# Designing a minibinder for hypoxanthine-guanine phosphoribosyltransferase

This site on hypoxanthine-guanine phosphoribosyltransferase from Pseudomonadota sets hydrophobic side chains beside polar and charged groups. A binder must cover the former while replacing the hydrogen bonds that the latter make with water. All structures and outcomes here are computed predictions, with no binding measured.

Target sequence: MTTKINLPENCELIFDNTHISNAIDNLAAALNQQLLDEEPVILCVMQGGLIFSGHIIPRLDCMLEIDYIHATRYNNKKTGSELVWKAYPVTPLKQRTVLILDDILDEGQTLQSIIKYCESQGATKILSAVLLQKNHNRCVSSDLTDNIALTVEDKYVFGFGMDYDGKYRQLDSIYALKD

Starting 72-residue binder: VDAFFKNPRNGYAYYLLLSYLLRRNENGEGDDEELEAAVRAYLRYHHHFRRYRHAFRRLLRRYRRHLRRRRQ

Co-folded model of the target and the binder:
Amino acid sequence: MTTKINLPENCELIFDNTHISNAIDNLAAALNQQLLDEEPVILCVMQGGLIFSGHIIPRLDCMLEIDYIHATRYNNKKTGSELVWKAYPVTPLKQRTVLILDDILDEGQTLQSIIKYCESQGATKILSAVLLQKNHNRCVSSDLTDNIALTVEDKYVFGFGMDYDGKYRQLDSIYALKD
Amino acid sequence: VDAFFKNPRNGYAYYLLLSYLLRRNENGEGDDEELEAAVRAYLRYHHHFRRYRHAFRRLLRRYRRHLRRRRQ
Repeated sequence: MTTKINLPENCELIFDNTHISNAIDNLAAALNQQLLDEEPVILCVMQGGLIFSGHIIPRLDCMLEIDYIHATRYNNKKTGSELVWKAYPVTPLKQRTVLILDDILDEGQTLQSIIKYCESQGATKILSAVLLQKNHNRCVSSDLTDNIALTVEDKYVFGFGMDYDGKYRQLDSIYALKD
Repeated sequence: VDAFFKNPRNGYAYYLLLSYLLRRNENGEGDDEELEAAVRAYLRYHHHFRRYRHAFRRLLRRYRRHLRRRRQ
């Protein structure tokens, strides 16, 4: 008897694994050009960025160090940014090039706050890359990153590290809820 | 957690997960049960991750050393 993951009702596949892999290949090629002669500290944004990080890091050619950063929104308030920092990197960032890896650029508050943290720690060059960017006008800043693997419509997405109701992060494809 | 470790394409991501969970636990943060469950899942599915076996071996030695320190 074959066991199959039960997807949520009313969802659709938007990127299969082949499409995602090709997009990551292209993004990694671009990052390798930007990281020529660099030895960056890679900051994996937990938890959503874990899968993306695990796939893109082996495609990077440079010498690098890996660390982690974990900031979440704990309250479901409609306004204001309320981040809870569960983990900071231990690798010194002073006078370092930092590459931040995250799953999705939606409104950008988390990514912006991580960039500001790296600046406060003395990083001299900060790059970021995301697997997905949502197509909307609600982002806190238009210049957070140019390193984007895929663009999606303004829908709820899950898979490839992104969860729905705490589940589905392990999927090798990206789905969106219909509504 | 077990379903997460079943996919061999995610081998390096699983290494990152264990490394993160261990580092948090070494700092007195995080959930002991979560780290233990992740280590058990790795040991159950390790055949999927042979490409990174040296990295995992070093990580597991660090994990065992950490457990000894916690016992005093």

The binder's second helix lies across the target's helices and strands. Every edit is made to the binder, and each mutant is built from and compared with the current lead, initially the starting design.

## Alanine 13 to isoleucine, glutamate 34 to serine

Is the predicted effect of these edits on affinity positive, negative, or null?

Result: Strongly negative. Binder Ala13 nestles against target Leu50 and Ile51, while binder Glu34 only grazes target Gln47. The mutant cannot be placed reliably. Isoleucine may spoil a close fit, though neither edit is tested alone.

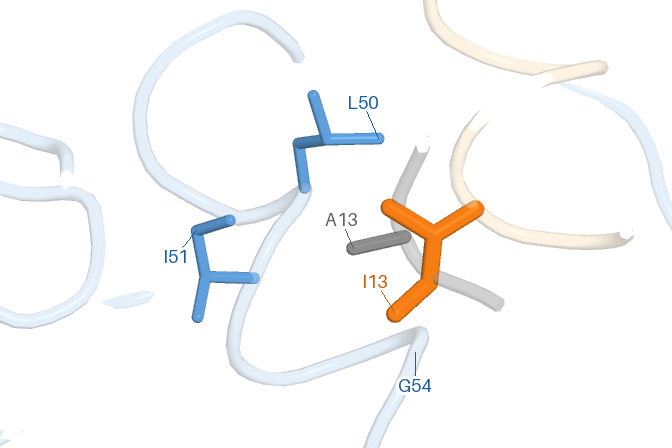
Alanine 13 to isoleucine beside target Leu50, Ile51 and Gly54, with the old side chain gray, the new orange and target residues blue. These views use one predicted model apiece and draw its polar contacts as dashes; the description keeps to bonds found in a majority of the models.

## Leucine 16 to glutamine, tyrosine 20 to glutamate, arginine 50 to glutamate

Is it correct that this mutant outperforms the current lead in predicted binding?

Result: Incorrect; it underperforms badly. Binder Leu16 and Tyr20 both rest against target Tyr68, whereas binder Arg50 has no lasting target contact. No dependable binding mode remains, plausibly because polar groups replace hydrophobic surface.

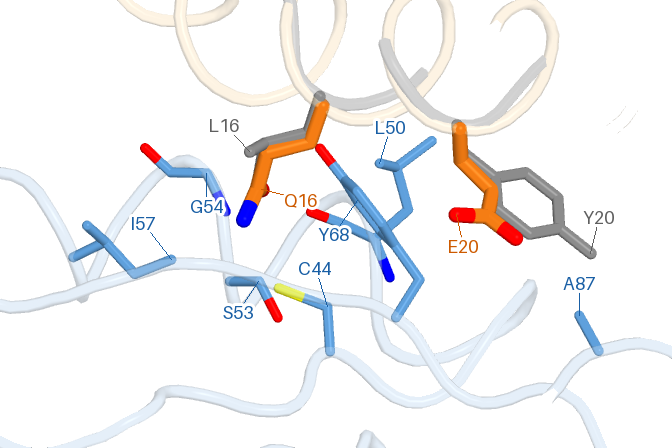
Leucine 16 to glutamine and tyrosine 20 to glutamate, overlaid on the earlier pose near target Leu50, Tyr68 and Ala87.

## Arginine 9 to lysine, tyrosine 42 to leucine

Could you tell me whether these edits improve affinity?

Result: No, predicted affinity is about steady. Binder Arg9 hydrogen-bonds to target Asn17 and pairs with target Asp172. Lysine loses both and approaches the target's positive Arg59, suggesting that these loop contacts are dispensable. Binder position 42 stays off the interface. Neither edit is kept.

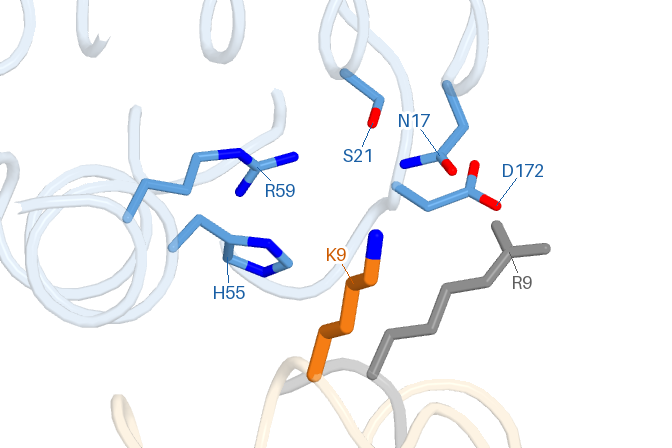
Arginine 9 to lysine near target Asn17, Arg59 and Asp172.

## Tyrosine 20 to threonine, glutamate 29 to glutamine

Is the computed effect on affinity positive, negative, or null?

Result: Negative, by a wide margin. Binder Tyr20 touches target Met46, Tyr68 and Ala87 and hydrogen-bonds to target His70, while binder Glu29 merely brushes target Lys86. Threonine probably cannot span tyrosine's contacts, and the mutant's placement is uncertain.

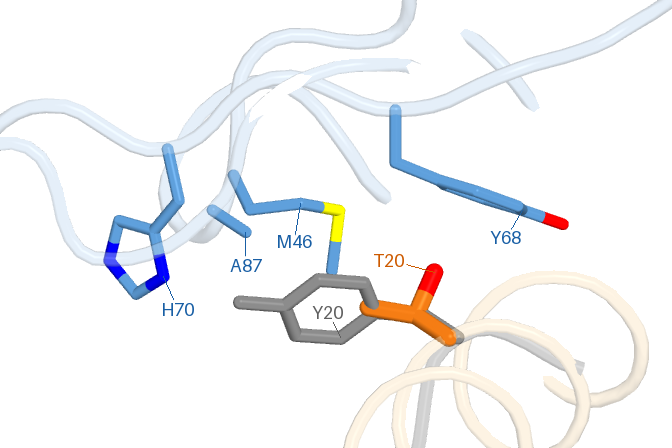
Tyrosine 20 to threonine, overlaid on the earlier pose near target Met46, Tyr68 and His70.

## Arginine 9 to lysine, tyrosine 20 to arginine

Is it correct to expect tighter binding than the current lead's?

Result: Incorrect; predicted binding is far weaker. No convincing complex forms. Since Lys9 is tolerated earlier, suspicion falls on binder position 20, where arginine offers length but no aromatic ring.

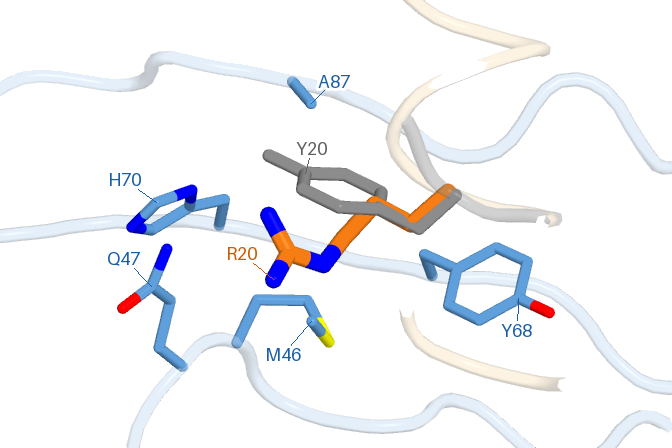
Tyrosine 20 to arginine, overlaid on the earlier pose near target Met46, Tyr68 and His70.

## Alanine 13 to serine, leucine 16 to methionine, leucine 17 to glutamate

Would you say these edits improve affinity?

Result: No, predicted affinity drops sharply. Binder Ala13 and Leu17 cover target Leu50, and binder Leu16 meets target Ile66. Burying a hydroxyl and a charge here is probably costly, but the mutant has no reliable structure to confirm this.

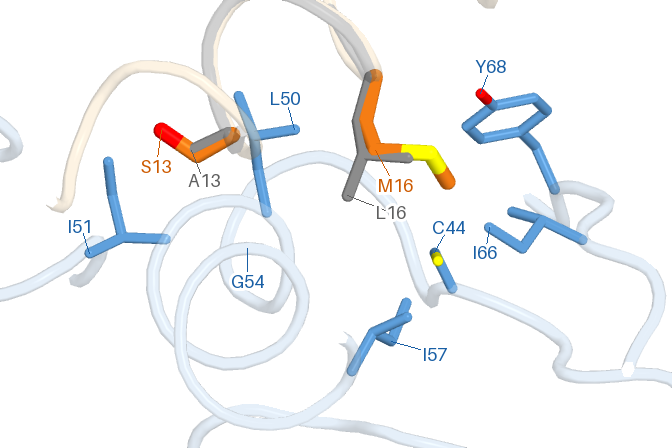
Leucine 16 to methionine and alanine 13 to serine, overlaid on the earlier pose near target Leu50, Ile51 and Ile66.

## Leucine 17 to methionine, tyrosine 20 to threonine

Is the modelled change in affinity positive, negative, or null?

Result: Strongly negative. The binder again finds no clear position with Thr20. Methionine preserves hydrophobic character beside target Leu50, so the missing ring is the likelier cause.

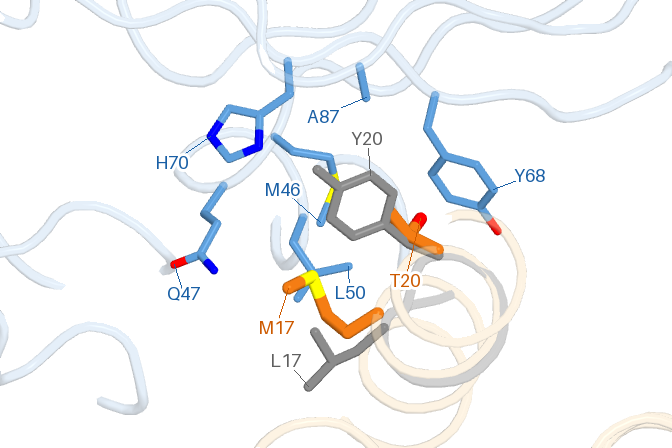
Tyrosine 20 to threonine and leucine 17 to methionine, overlaid on the earlier pose near target Leu50, Tyr68 and His70.

## Alanine 13 to glycine, arginine 23 to histidine

Is it correct that this mutant beats the current lead in computed binding?

Result: Incorrect; it falls far behind. Glycine removes the methyl facing target Leu50 and Ile51 and can loosen a helix. Histidine is unlikely to retain binder Arg23's salt bridge to target Asp67. Either could explain why the complex becomes ill-defined.

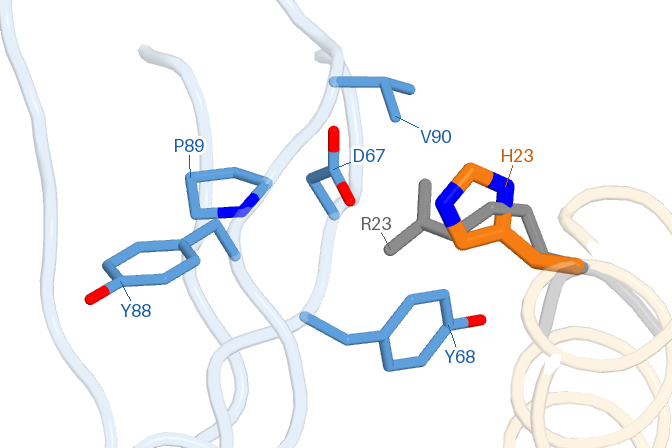
Arginine 23 to histidine, overlaid on the earlier pose near target Asp67 and Val90.

## Tyrosine 12 to phenylalanine, leucine 16 to glutamine, alanine 41 to phenylalanine

Can you tell whether these edits improve affinity?

Result: No, predicted affinity falls steeply. Binder Tyr12 lies against target Gly54, Ile57, Pro58 and Ile66, while binder Ala41 has no steady target partner. The mutant lacks a trustworthy placement. Phenylalanine keeps the ring at position 12, making polar Gln16 a suspect, although a bulkier position 41 might disturb the fold.

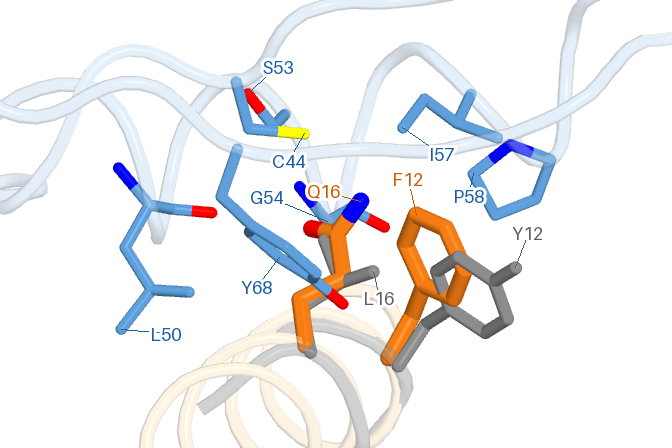
Tyrosine 12 to phenylalanine and leucine 16 to glutamine, overlaid on the earlier pose near target Ile57, Pro58 and Tyr68.

## Alanine 3 to serine, serine 19 to glutamate

Is the predicted effect on affinity positive, negative, or null?

Result: Positive, and this mutant becomes the current lead. Binder Glu19 keeps serine's hydrogen bond to target Tyr68 and also lies against that residue, plausibly explaining the gain. Binder position 3 loses a faint contact with target Gln170. Meanwhile, binder Arg9 leaves target Asn17 and Asp172 to hydrogen-bond with target Ser21, near target Arg59.

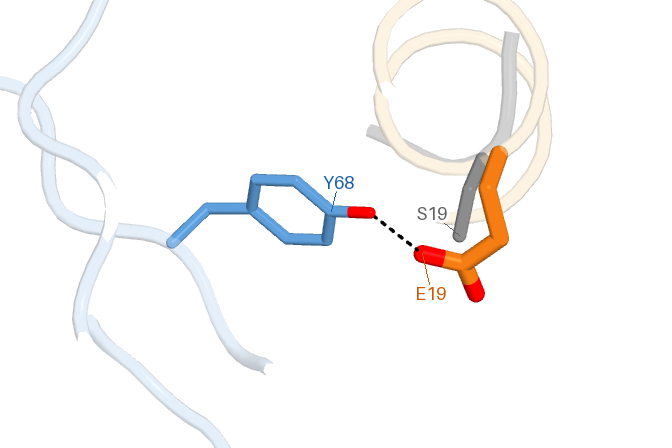
Serine 19 to glutamate beside target Tyr68.

## Asparagine 10 to histidine, tyrosine 12 to lysine

Is it correct that this mutant outperforms the current lead in modelled binding?

Result: Incorrect; it underperforms. Binder His10 retains the hydrogen bond to target His55, adds one to target Gln170's backbone and touches more surface. Binder Lys12, however, loses target Ile57, Pro58 and Ile66. That lost hydrophobic cover may outweigh the loop's gains.

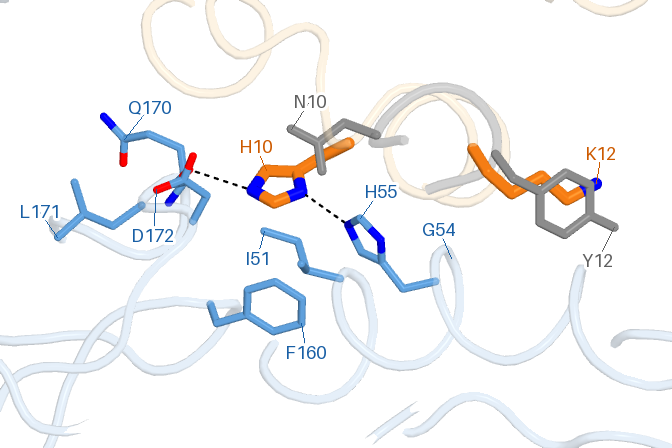
Asparagine 10 to histidine and tyrosine 12 to lysine near target Gly54, His55 and Gln170.

## Phenylalanine 4 to tyrosine, arginine 9 to valine, leucine 16 to valine

Could you say whether this combination improves affinity?

Result: No, computed affinity plunges. Binder Phe4 touches target Ile51 and Gln170, Arg9 bonds to target Ser21, and Leu16 reaches target Ser53, Ile66 and Tyr68. The mutant has no settled arrangement. Valine may fit poorly in leucine's place, but the three effects are inseparable.

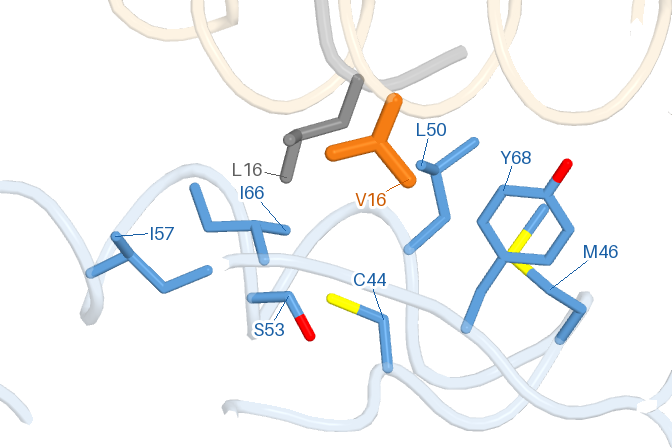
Leucine 16 to valine near target Ser53, Ile66 and Tyr68.

## Arginine 9 to glutamine, tyrosine 20 to methionine, arginine 24 to tyrosine

Is the expected effect on affinity positive, negative, or null?

Result: Strongly negative. Binder Met20 retains target Met46 and Tyr68 but loses Ala87 and the His70 hydrogen bond. Binder Tyr24 bonds to the target backbone at Tyr68 instead of Lys86, and binder Gln9 only skims target His55. Hydrophobicity alone seems insufficient at position 20.

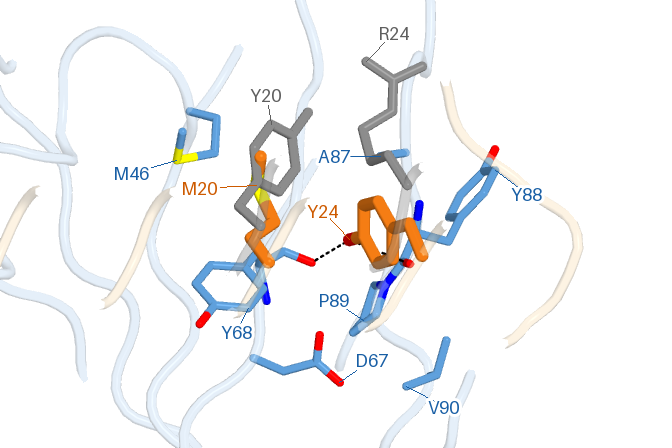
Tyrosine 20 to methionine and arginine 24 to tyrosine near target Met46, Tyr68 and Ala87.

## Phenylalanine 4 to glutamine, asparagine 10 to tyrosine

Is it correct that this mutant surpasses the current lead in predicted binding?

Result: Incorrect; it does worse. Binder Gln4 loses target Ile51. Binder Tyr10 picks up that contact and bonds to target Gln170's backbone, but gives up the hydrogen bond to target His55. The whole binder shifts, obscuring the cause.

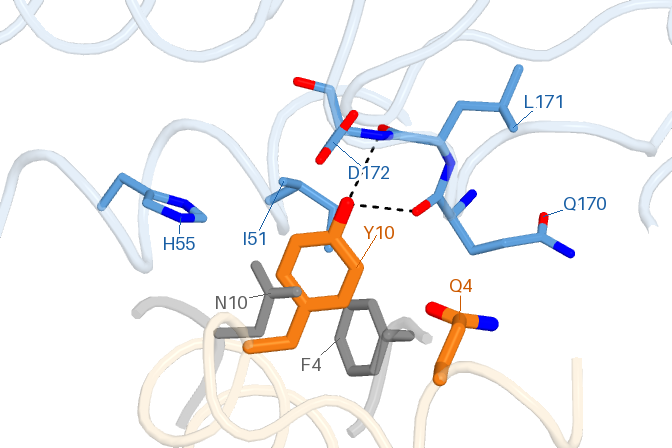
Phenylalanine 4 to glutamine and asparagine 10 to tyrosine near target Ile51, His55 and Gln170.

## Asparagine 7 to aspartate, arginine 23 to glutamate, arginine 24 to phenylalanine

Would you tell me whether these edits improve affinity?

Result: No, predicted affinity drops greatly. Binder Glu23 may repel target Asp67, and phenylalanine cannot replace binder Arg24's hydrogen bond to target Lys86's backbone. Binder Asn7 has only a glancing contact with target Asn17 to lose. The mutant's position is unresolved.

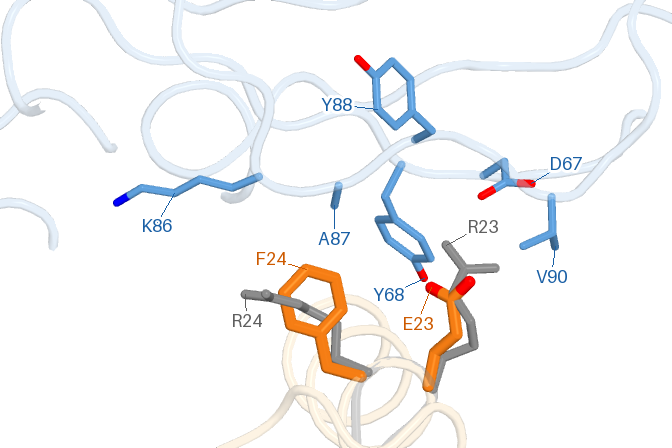
Arginine 23 to glutamate and arginine 24 to phenylalanine, overlaid on the earlier pose near target Asp67 and Lys86.

## Phenylalanine 4 to methionine, arginine 23 to methionine, tyrosine 52 to tryptophan

Is the computed effect on affinity positive, negative, or null?

Result: Positive, and all three edits join the current lead. Binder Met23 trades target Asp67 and Val90 for contact with target Tyr68, so the salt bridge appears optional. Binder Trp52 rests on target Pro58, which tyrosine scarcely reaches, while binder Met4 makes only light contacts. Binder Arg9 also regains target Asp172. Added hydrophobic contact may explain the gain, but no edit earns sole credit.

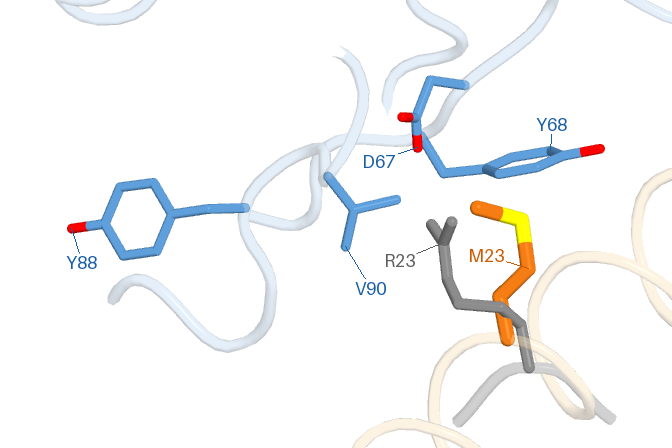
Arginine 23 to methionine near target Asp67, Tyr68 and Val90.

## Glutamate 19 to lysine, arginine 24 to serine

Is it correct that this mutant outdoes the current lead in predicted binding?

Result: Incorrect; it underperforms severely. Lysine reverses the charge beside target Tyr68, and serine is probably too short to reach target Lys86's backbone. Either may account for the absence of a credible complex.

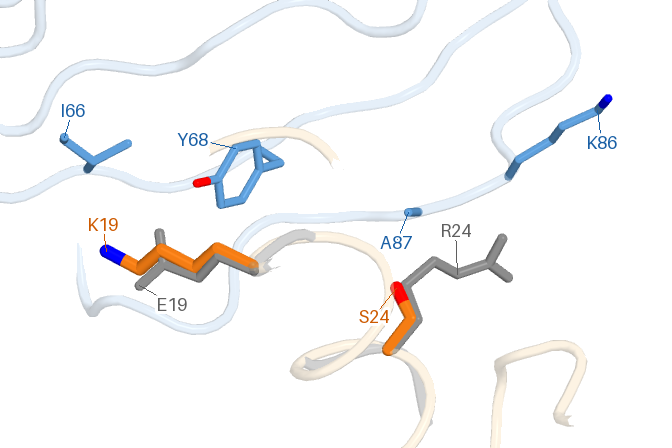
Glutamate 19 to lysine and arginine 24 to serine, overlaid on the earlier pose near target Tyr68 and Lys86.

## Arginine 9 to alanine, alanine 13 to leucine, glutamate 34 to aspartate

May I ask whether these edits improve affinity?

Result: No, modelled affinity drops sharply. Binder Ala9 cannot form a salt bridge with target Asp172, and leucine may not fit alanine's place against target Leu50 and Ile51. Binder position 34 is peripheral. With the mutant's placement uncertain, these explanations remain tentative.

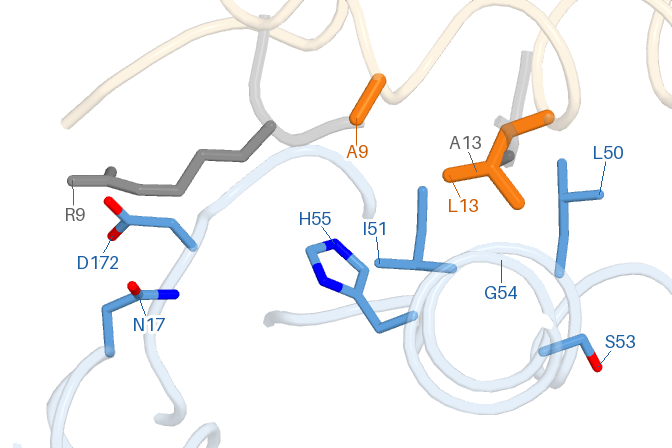
Alanine 13 to leucine and arginine 9 to alanine near target Leu50, Ile51 and Asp172.

## What this target wants from a binder

The best design combines alanine 3 to serine, phenylalanine 4 to methionine, serine 19 to glutamate, arginine 23 to methionine and tyrosine 52 to tryptophan. It is predicted to bind better than the start, with a confidently modelled interface.

Final sequence: VDSMFKNPRNGYAYYLLLEYLLMRNENGEGDDEELEAAVRAYLRYHHHFRRWRHAFRRLLRRYRRHLRRRRQ

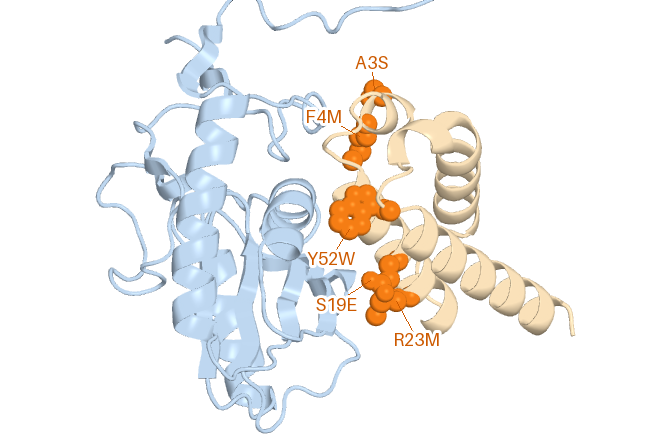
The final complex, with the target pale blue, the binder pale orange and side chains that differ from the start as orange spheres.

The predictions favor a binder helix presenting aromatic Tyr12, small Ala13 and hydrophobic Leu16 and Leu17 to the target surface around Leu50, Ile51, Ile57 and Ile66. Further along, they favor surrounding target Tyr68 with binder Glu19, Met23 and especially Tyr20, which also hydrogen-bonds to target His70. At the edges, binder Asn10 and Arg24 supply hydrogen bonds, and Trp52 covers target Pro58.

Because every mutant combines edits, the cautions are inferences. The predictions disfavor resizing binder Ala13, putting polar groups at positions 16 or 17, removing the rings at 12 or 20, and replacing Arg24.